# Substitutions in a nanobody against an Hfq-related protein

The target is an Hfq-related domain-containing protein from Cyanophyceae, possibly a single domain of it.

Target sequence: MSTELDVKLPSFRQLQTLIQEESEVEIKLITNDLLVGKVRWQDNFCICLLDHYDQPTIVWKQAIVFLKPKP

Starting nanobody, numbered sequentially: QVQLQESGGGLVQAGGSLRLSCAGSGRTFSRLYLAWFRQAPGKEREFVSSINPSGSLIVYRDSVKGRFTIARDNAANAVYLQMNSLKPEDTAVYYCAAADWETGSIYWGQGTQVTVSS

Modelled complex:
């Protein structure tokens, strides 16, 4: 049984759309921290989030409570 | 290319402690985002803990918070997981993972078995 996400999954595709649109997102971590930025890329386990200064943070997908596009 | 090798697993009684180590290779280890995952038989690999390059952002899954501590030693190219107050439900193969933000690559170790008897 695979532990990796399939790139054809709806959740993967929806996030890919946000990346392509350069949409800002809010990410809530299981630590209750809130991160804000634009998603630069994703893979099966990680998201690369850029802040307002284009500084990256890798976010492990299983550590995310939610990801929400900002209007 | 990064290679990762876990060690420190074993058999331990409930309430006991183990310290896992993950040795990394490569000149970029200090810039990698590091994590521990675990996988019990018949279950999907699950996130345990993570630490960013500077150590300023540390994450634990709720079920291990307060019992497990992640730490990194960039000079030694290593990441550690101190596991205290172990429970039978912690029984799993533990995997070290590293992510490179620049390339999007994820590297995995081979795993180390942890077995907690009641």
């Amino acid at each position: 049984m695979s532990t990796e996400l399939d790139v054809k999954l709806p959740s993967f595709r929806q996030l890919q759309t946000l990346i392509q649109e350069e949409s800002e997102v809010e990410i809530k971590l299981i630590t209750n921290d809130l991160l804000v930025g634009k998603v630069r890329w994703q893979d099966n386990f990680c998201i690369c989030l850029l802040d307002h200064y284009d500084q990256p943070t890798i976010v492990w997908k299983q550590a995310i409570v939610f990801l929400k596009p900002k209007p | 290319q990064v290679q990762l090798q876990e060690s420190g697993g074993g058999l331990v009684q409930a309430g006991g402690s183990l310290r896992l180590s993950c040795a990394g290779s490569g000149r970029t280890f200090s810039r990698l985002y590091l994590a521990w995952f675990r996988q019990a038989p018949g279950k999907e690999r699950e996130f345990v803990s993570s630490i960013n390059p500077s150590g300023s952002l540390i994450v634990y899954r709720d079920s291990v918070k307060g019992r497990f501590t992640i730490a990194r030693d960039n000079a030694a190219n290593a990441v550690y997981l101190q596991m205290n107050s172990l429970k039978p439900e912690d029984t799993a193969v533990y995997y070290c993972a590293a992510a490179d933000w620049e390339t999007g690559s994820i590297y995995w170790g081979q795993g180390t078995q942890v077995t907690v008897s009641s």

All structures and binding effects here are computed, and only experiments could confirm them.

## Tyrosine 33 to lysine, leucine 34 to asparagine, isoleucine 106 to glutamine

Problem: The nanobody's Tyr33, in CDR1, hydrogen-bonds to the backbone of target Pro56 and lies against Thr57 and Ile58. Its Leu34 grazes target Trp60, and Ile106, in CDR3, meets target Asp43, Phe45 and Cys46. Which way, if any, do these substitutions move predicted binding?

Solution: Sharply downward, with no reliable pose. Losing three largely nonpolar side chains may be too costly, but their effects are inseparable. The starting design remains the baseline.

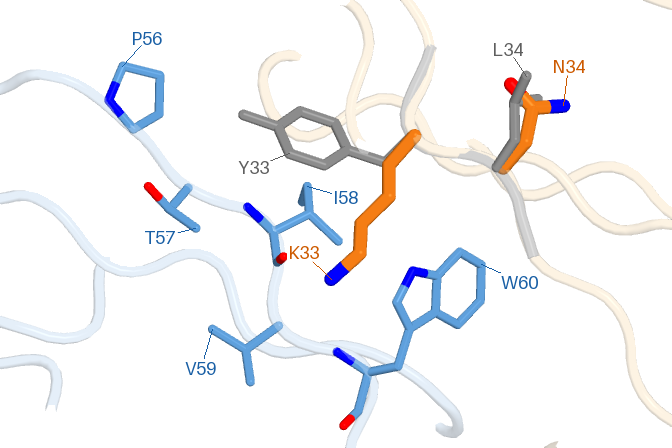
Lys33 and Asn34 overlaid on the baseline pose near target Pro56, Ile58 and Trp60, with old side chains gray, new ones orange and target residues blue. In every panel, a dashed line is a polar contact in that particular model; the discussion ignores those that don't recur across predictions.

## Alanine 35 to tryptophan

Problem: Binder Ala35, in CDR1, rests against target Trp60. How does predicted affinity change?

Solution: It falls steeply, and no convincing complex emerges. A bulky indole probably takes the space Trp60 needs.

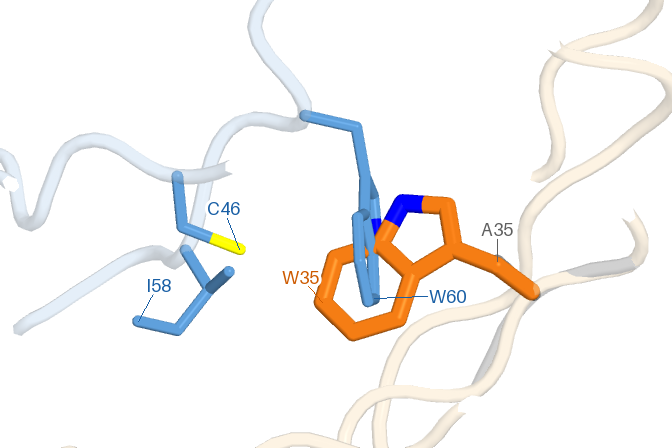
Trp35 overlaid on the baseline pose near target Cys46, Ile58 and Trp60.

## Leucine 34 to arginine, leucine 57 to alanine, aspartate 100 to asparagine

Problem: Binder Leu57, in CDR2, contacts target Leu29, while Leu34 and Asp100 only brush target Trp60 and Trp41, respectively. Is predicted binding preserved?

Solution: No, it is greatly reduced, and the pose is uncertain. Alanine may not reach Leu29, or arginine may disturb the nanobody's fold.

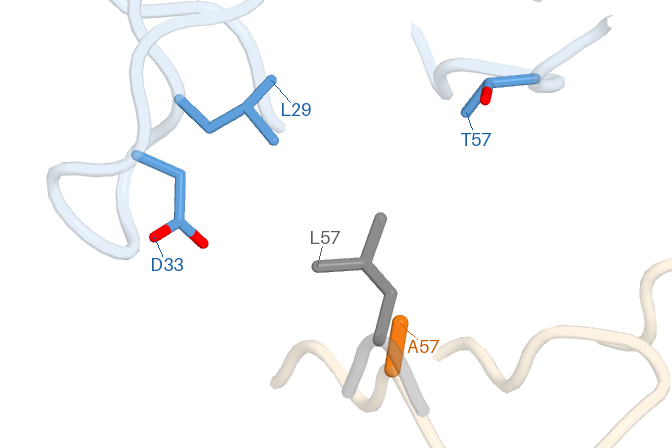
Ala57 near target Leu29, Asp33 and Thr57.

## Tryptophan 101 to methionine

Problem: Binder Trp101, in CDR3, covers target Pro56 and Ile58 and makes a backbone hydrogen bond with Trp41. Is this variant predicted to out-bind the baseline?

Solution: No, it falls short, without a dependable pose. Flexible methionine may steady the loop less well than a ring does.

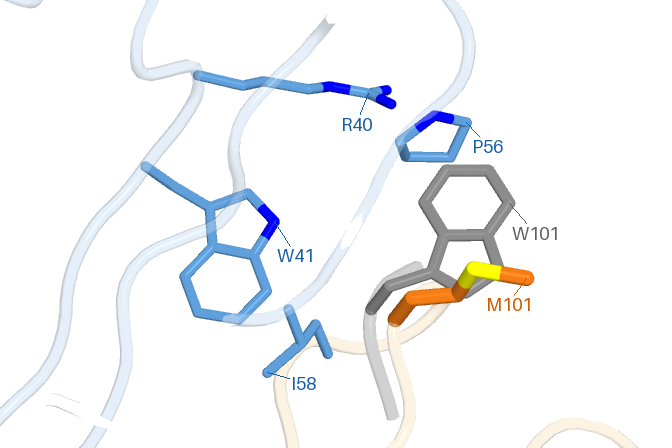
Met101 near target Trp41, Pro56 and Ile58.

## Serine 50 to aspartate, isoleucine 106 to leucine

Problem: Binder Ser50, in CDR2, sits against target Trp60, and Ile106 against target Asp43, Phe45 and Cys46. What verdict do you expect on binding?

Solution: Very unfavourable; predicted binding drops and the placement is unclear. Burying a charge beside Trp60 seems the likelier cause, though leucine may contribute.

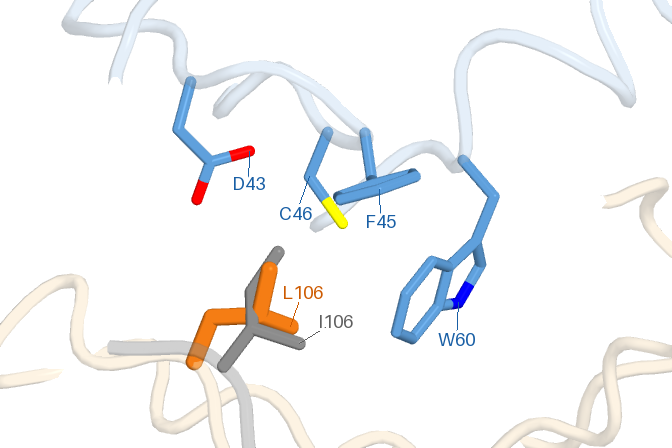
Leu106 near target Asp43, Phe45 and Cys46.

## Tyrosine 33 to tryptophan, tryptophan 101 to proline

Problem: Binder Tyr33 and Trp101 both touch target Ile58, and they hydrogen-bond with target Pro56 and Trp41, respectively. In which direction, if any, does predicted binding move?

Solution: Strongly upward, making this the baseline. Both hydrogen bonds disappear, but Trp33 still meets target Thr57 and Ile58, and Pro101 meets Pro56 and Ile58. The broader ring at 33 may cover this strand better, and proline may stiffen CDR3.

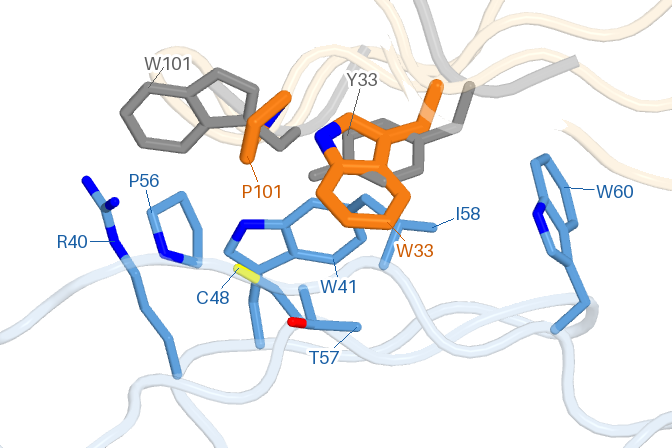
Pro101 and Trp33 near target Trp41, Pro56, Thr57 and Ile58.

## Serine 50 to glycine, valine 59 to threonine, alanine 99 to aspartate

Problem: Binder Ser50 touches target Trp60, Val59 in CDR2 touches target Ile30 and Thr31, and Ala99 in CDR3 touches target Ile58 and Trp60. What happens to predicted affinity?

Solution: It falls heavily, with no trustworthy pose. A charge at 99 probably suits its hydrophobic neighbours poorly, although the other substitutions could also matter.

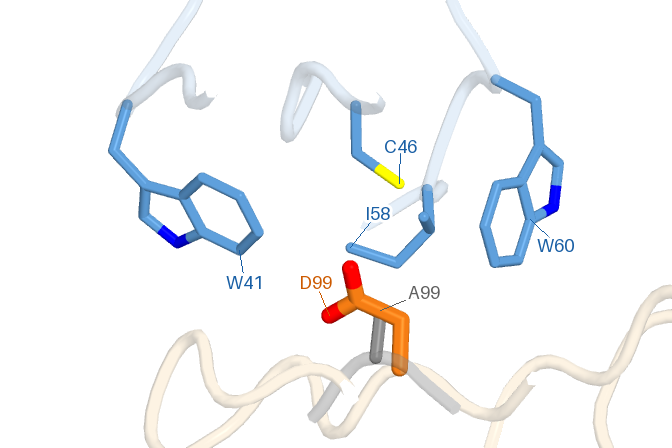
Asp99 near target Ile58 and Trp60.

## Serine 50 to alanine, proline 101 to histidine, glycine 104 to proline

Problem: Binder Ser50 contacts target Trp60, Pro101 contacts target Pro56 and Ile58, and Gly104, in CDR3, skims target Trp41. Does predicted binding survive intact?

Solution: No, it is reduced. His101 adds backbone hydrogen bonds with target Arg40 and Trp41, Pro104 settles against Trp41, and binder Ile106 reaches Trp60. Ala50, however, hardly touches Trp60, which may outweigh those gains.

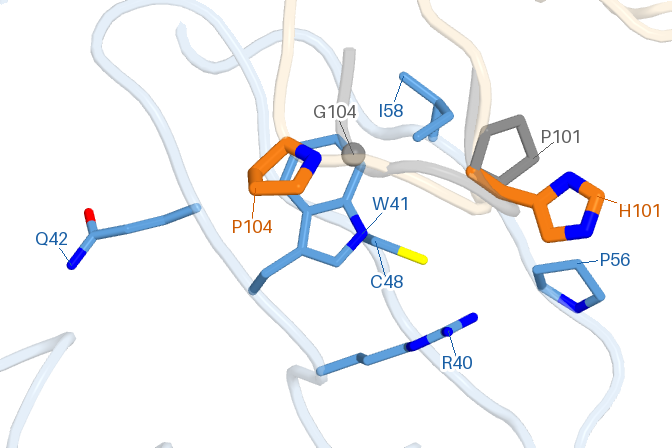
His101 and Pro104 near target Arg40, Trp41, Pro56 and Ile58.

## Alanine 35 to serine, serine 50 to aspartate

Problem: Binder Ala35 and Ser50 both flank target Trp60. Can this variant beat the baseline's predicted affinity?

Solution: No, it falls far short and has no settled pose. Aspartate at 50 again accompanies a large loss, suggesting that this pocket dislikes charge, though it is not tested alone.

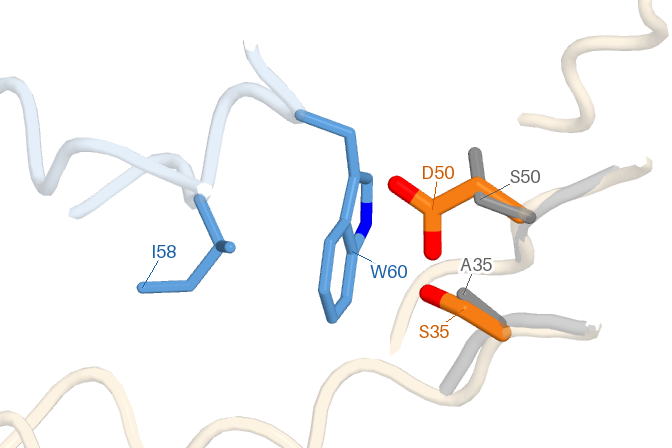
Asp50 and Ser35 overlaid on the baseline pose near target Ile58 and Trp60.

## Serine 50 to proline

Problem: Binder Ser50 lies against target Trp60. What is your verdict on predicted binding?

Solution: Unfavourable, by a wide margin. Pro50 still touches Trp60, but binder Val59 loses target Ile30. Proline, lacking a backbone NH, may distort the strand that positions CDR2.

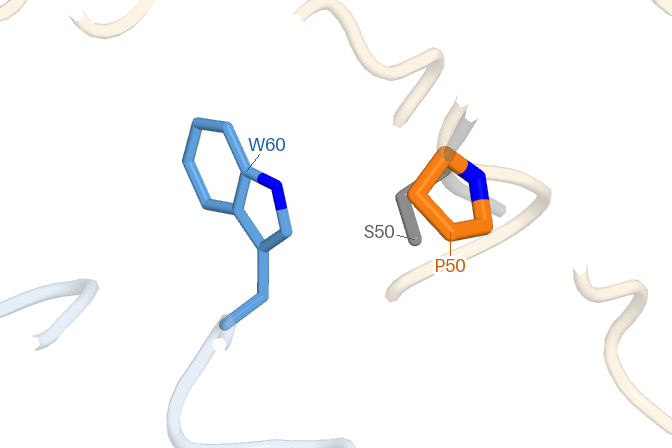
Pro50 beside target Trp60.

## Tryptophan 33 to aspartate, leucine 34 to tryptophan, glycine 104 to histidine

Problem: Binder Trp33 covers target Thr57 and Ile58, while Leu34 and Gly104 lightly touch target Trp60 and Trp41, respectively. Which way, if any, does predicted binding shift?

Solution: It stays about level, and the baseline stands. Asp33 keeps only Ile58, Trp34 remains marginal, and binder Ala97 loses Trp60. His104 now leans on Trp41, perhaps offsetting those losses.

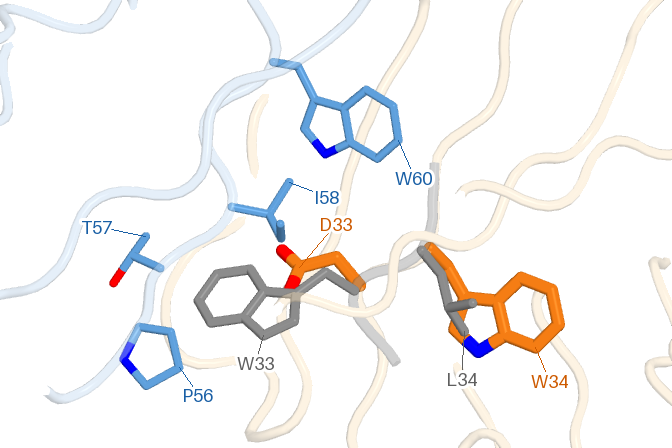
Asp33 and Trp34 near target Thr57, Ile58 and Trp60.

## Proline 101 to tryptophan

Problem: Binder Pro101 rests on target Pro56 and Ile58. How does predicted affinity respond to restoring tryptophan?

Solution: It holds steady, so proline stays. Trp101 adds target Arg40 and Cys48 and regains the Trp41 backbone bond, while binder Trp33 reaches Pro56, all without clear benefit. Since this variant differs from the start only at 33, Trp33 likely accounts for the earlier gain.

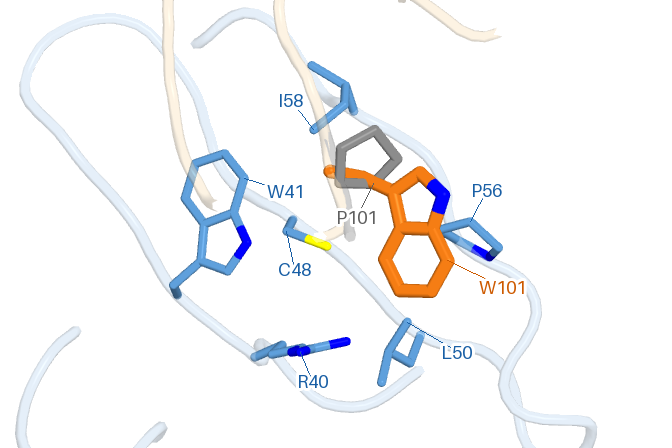
Trp101 near target Arg40, Trp41, Cys48, Pro56 and Ile58.

## Glycine 104 to proline

Problem: Binder Gly104 makes only glancing contact with target Trp41. Is predicted binding preserved?

Solution: Preserved and improved, giving a new baseline. Pro104 lies against Trp41, binder Glu102 forms a salt bridge with target Arg40, and Ile106 gains contact with target Phe45. Proline probably both stiffens the loop and offers the indole a nonpolar surface. The earlier loss involving Pro104 therefore points to Ala50 or His101.

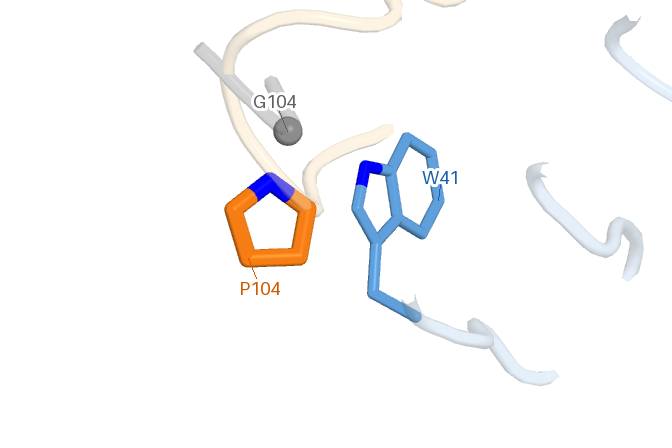
Pro104 beside target Trp41.

## Alanine 35 to proline, alanine 99 to isoleucine, serine 105 to asparagine

Problem: Binder Ala35 and Ala99 border target Trp60, with Ala99 also touching Ile58. Ser105, in CDR3, grazes target Trp41 and Asp43. Is this variant expected to out-bind the baseline?

Solution: No, it falls well short. Pro35 keeps Trp60, Ile99 adds Trp41, and binder Ser50 hydrogen-bonds to Trp60, but Asn105 has no lasting contact. Binder Ala97 loses Trp60, Pro101 loses a backbone bond with Arg40, and Ile106 loses Asp43. Crowding around Trp60 may displace CDR3.

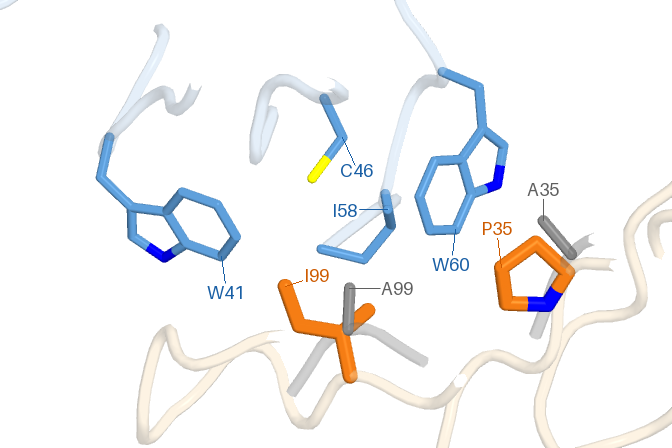
Ile99 and Pro35 near target Trp41, Ile58 and Trp60.

## Valine 59 to phenylalanine, alanine 99 to tryptophan, serine 105 to arginine

Problem: Binder Val59 meets target Ile30 and Thr31, Ala99 meets target Ile58 and Trp60, and Ser105 brushes target Trp41 and Asp43. How would you judge predicted binding?

Solution: Very unfavourable; it drops, and no credible pose remains. All three side chains grow, and tryptophan at 99 seems especially hard to fit beside Trp60.

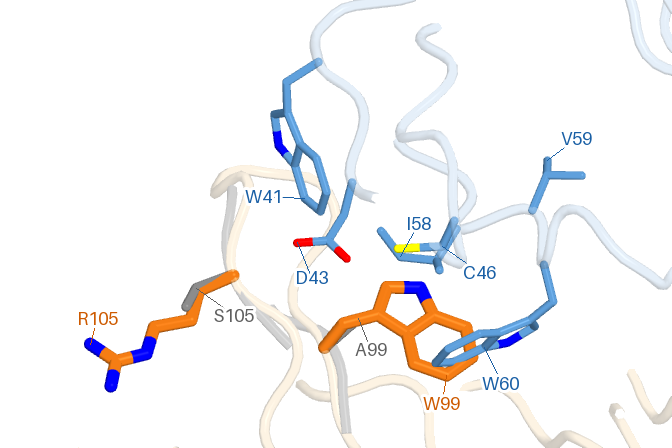
Trp99 and Arg105 overlaid on the baseline pose near target Trp41, Asp43 and Trp60.

## Leucine 57 to tryptophan, aspartate 100 to leucine, isoleucine 106 to threonine

Problem: Binder Leu57 now only skims target Asp33 and Thr57, and Asp100 skims target Trp41. Ile106 contacts target Asp43, Phe45 and Cys46. Where does predicted binding go?

Solution: Upward, and the substitutions are kept. Trp57 lies against target Leu29 and Thr57 and hydrogen-bonds to Asp33. Thr106 bonds to target Asp43 through backbone and side chain and touches Trp60, while Leu100 stays peripheral. Binder Pro101 loses Ile58, and the Glu102 salt bridge disappears. Pairing hydrogen-bond donors with the target's aspartates may explain the gain, though no substitution is isolated.

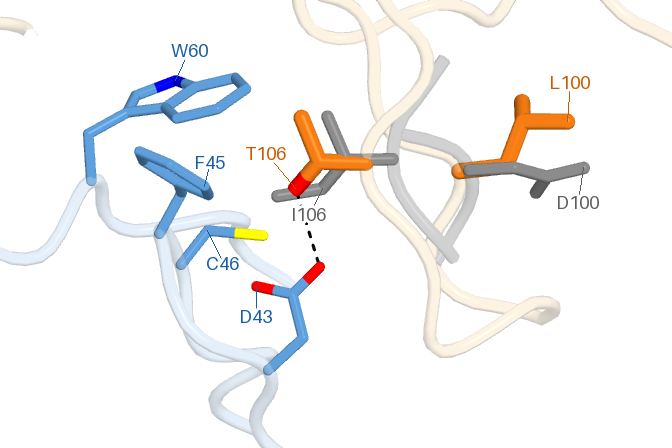
Thr106 and Leu100 with target Asp43, Phe45, Cys46 and Trp60.

## What this target wants

That last variant is the best overall, with a confidently modelled interface and far better predicted binding than the start. It carries Trp33, Trp57, Leu100, Pro101, Pro104 and Thr106.

Final sequence: QVQLQESGGGLVQAGGSLRLSCAGSGRTFSRLWLAWFRQAPGKEREFVSSINPSGSWIVYRDSVKGRFTIARDNAANAVYLQMNSLKPEDTAVYYCAAALPETPSTYWGQGTQVTVSS

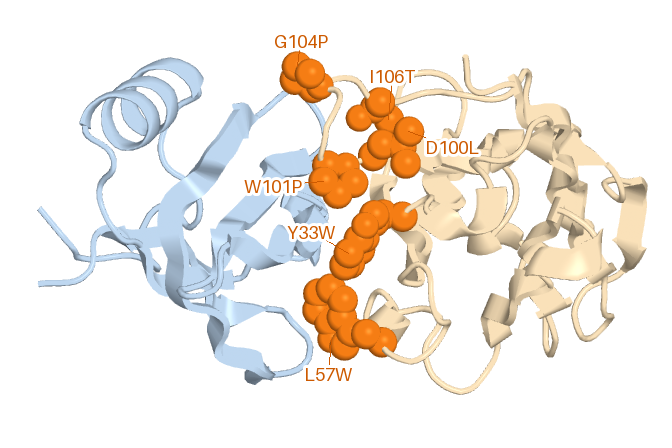
The final complex, with the target pale blue, the binder pale orange and substituted side chains as orange spheres.

The predictions favour a close fit around target Trp60, with small, uncharged binder residues Ala35, Ser50, Ala97 and Ala99. The binder's framework, never varied here, completes the site: Phe37 and Phe47 meet Trp60, Phe37 and Trp108 meet target Phe45, and Arg45 and Phe47 make backbone bonds with target Gln62.

Around this core, the models favour binder Trp33 over target Thr57 and Ile58, proline or tryptophan at 101 against target Pro56, and Pro104 against target Trp41. Binder Val59 holds target Ile30 and Thr31, while Trp57 and Thr106, supported only as part of a combination, supply donors to target Asp33 and Asp43.

The predictions argue against bulk, charge or proline at binder positions 35, 50 and 99 around Trp60, most directly Trp35 and Pro50, and against methionine at 101. Extra contacts alone do not ensure better predicted binding.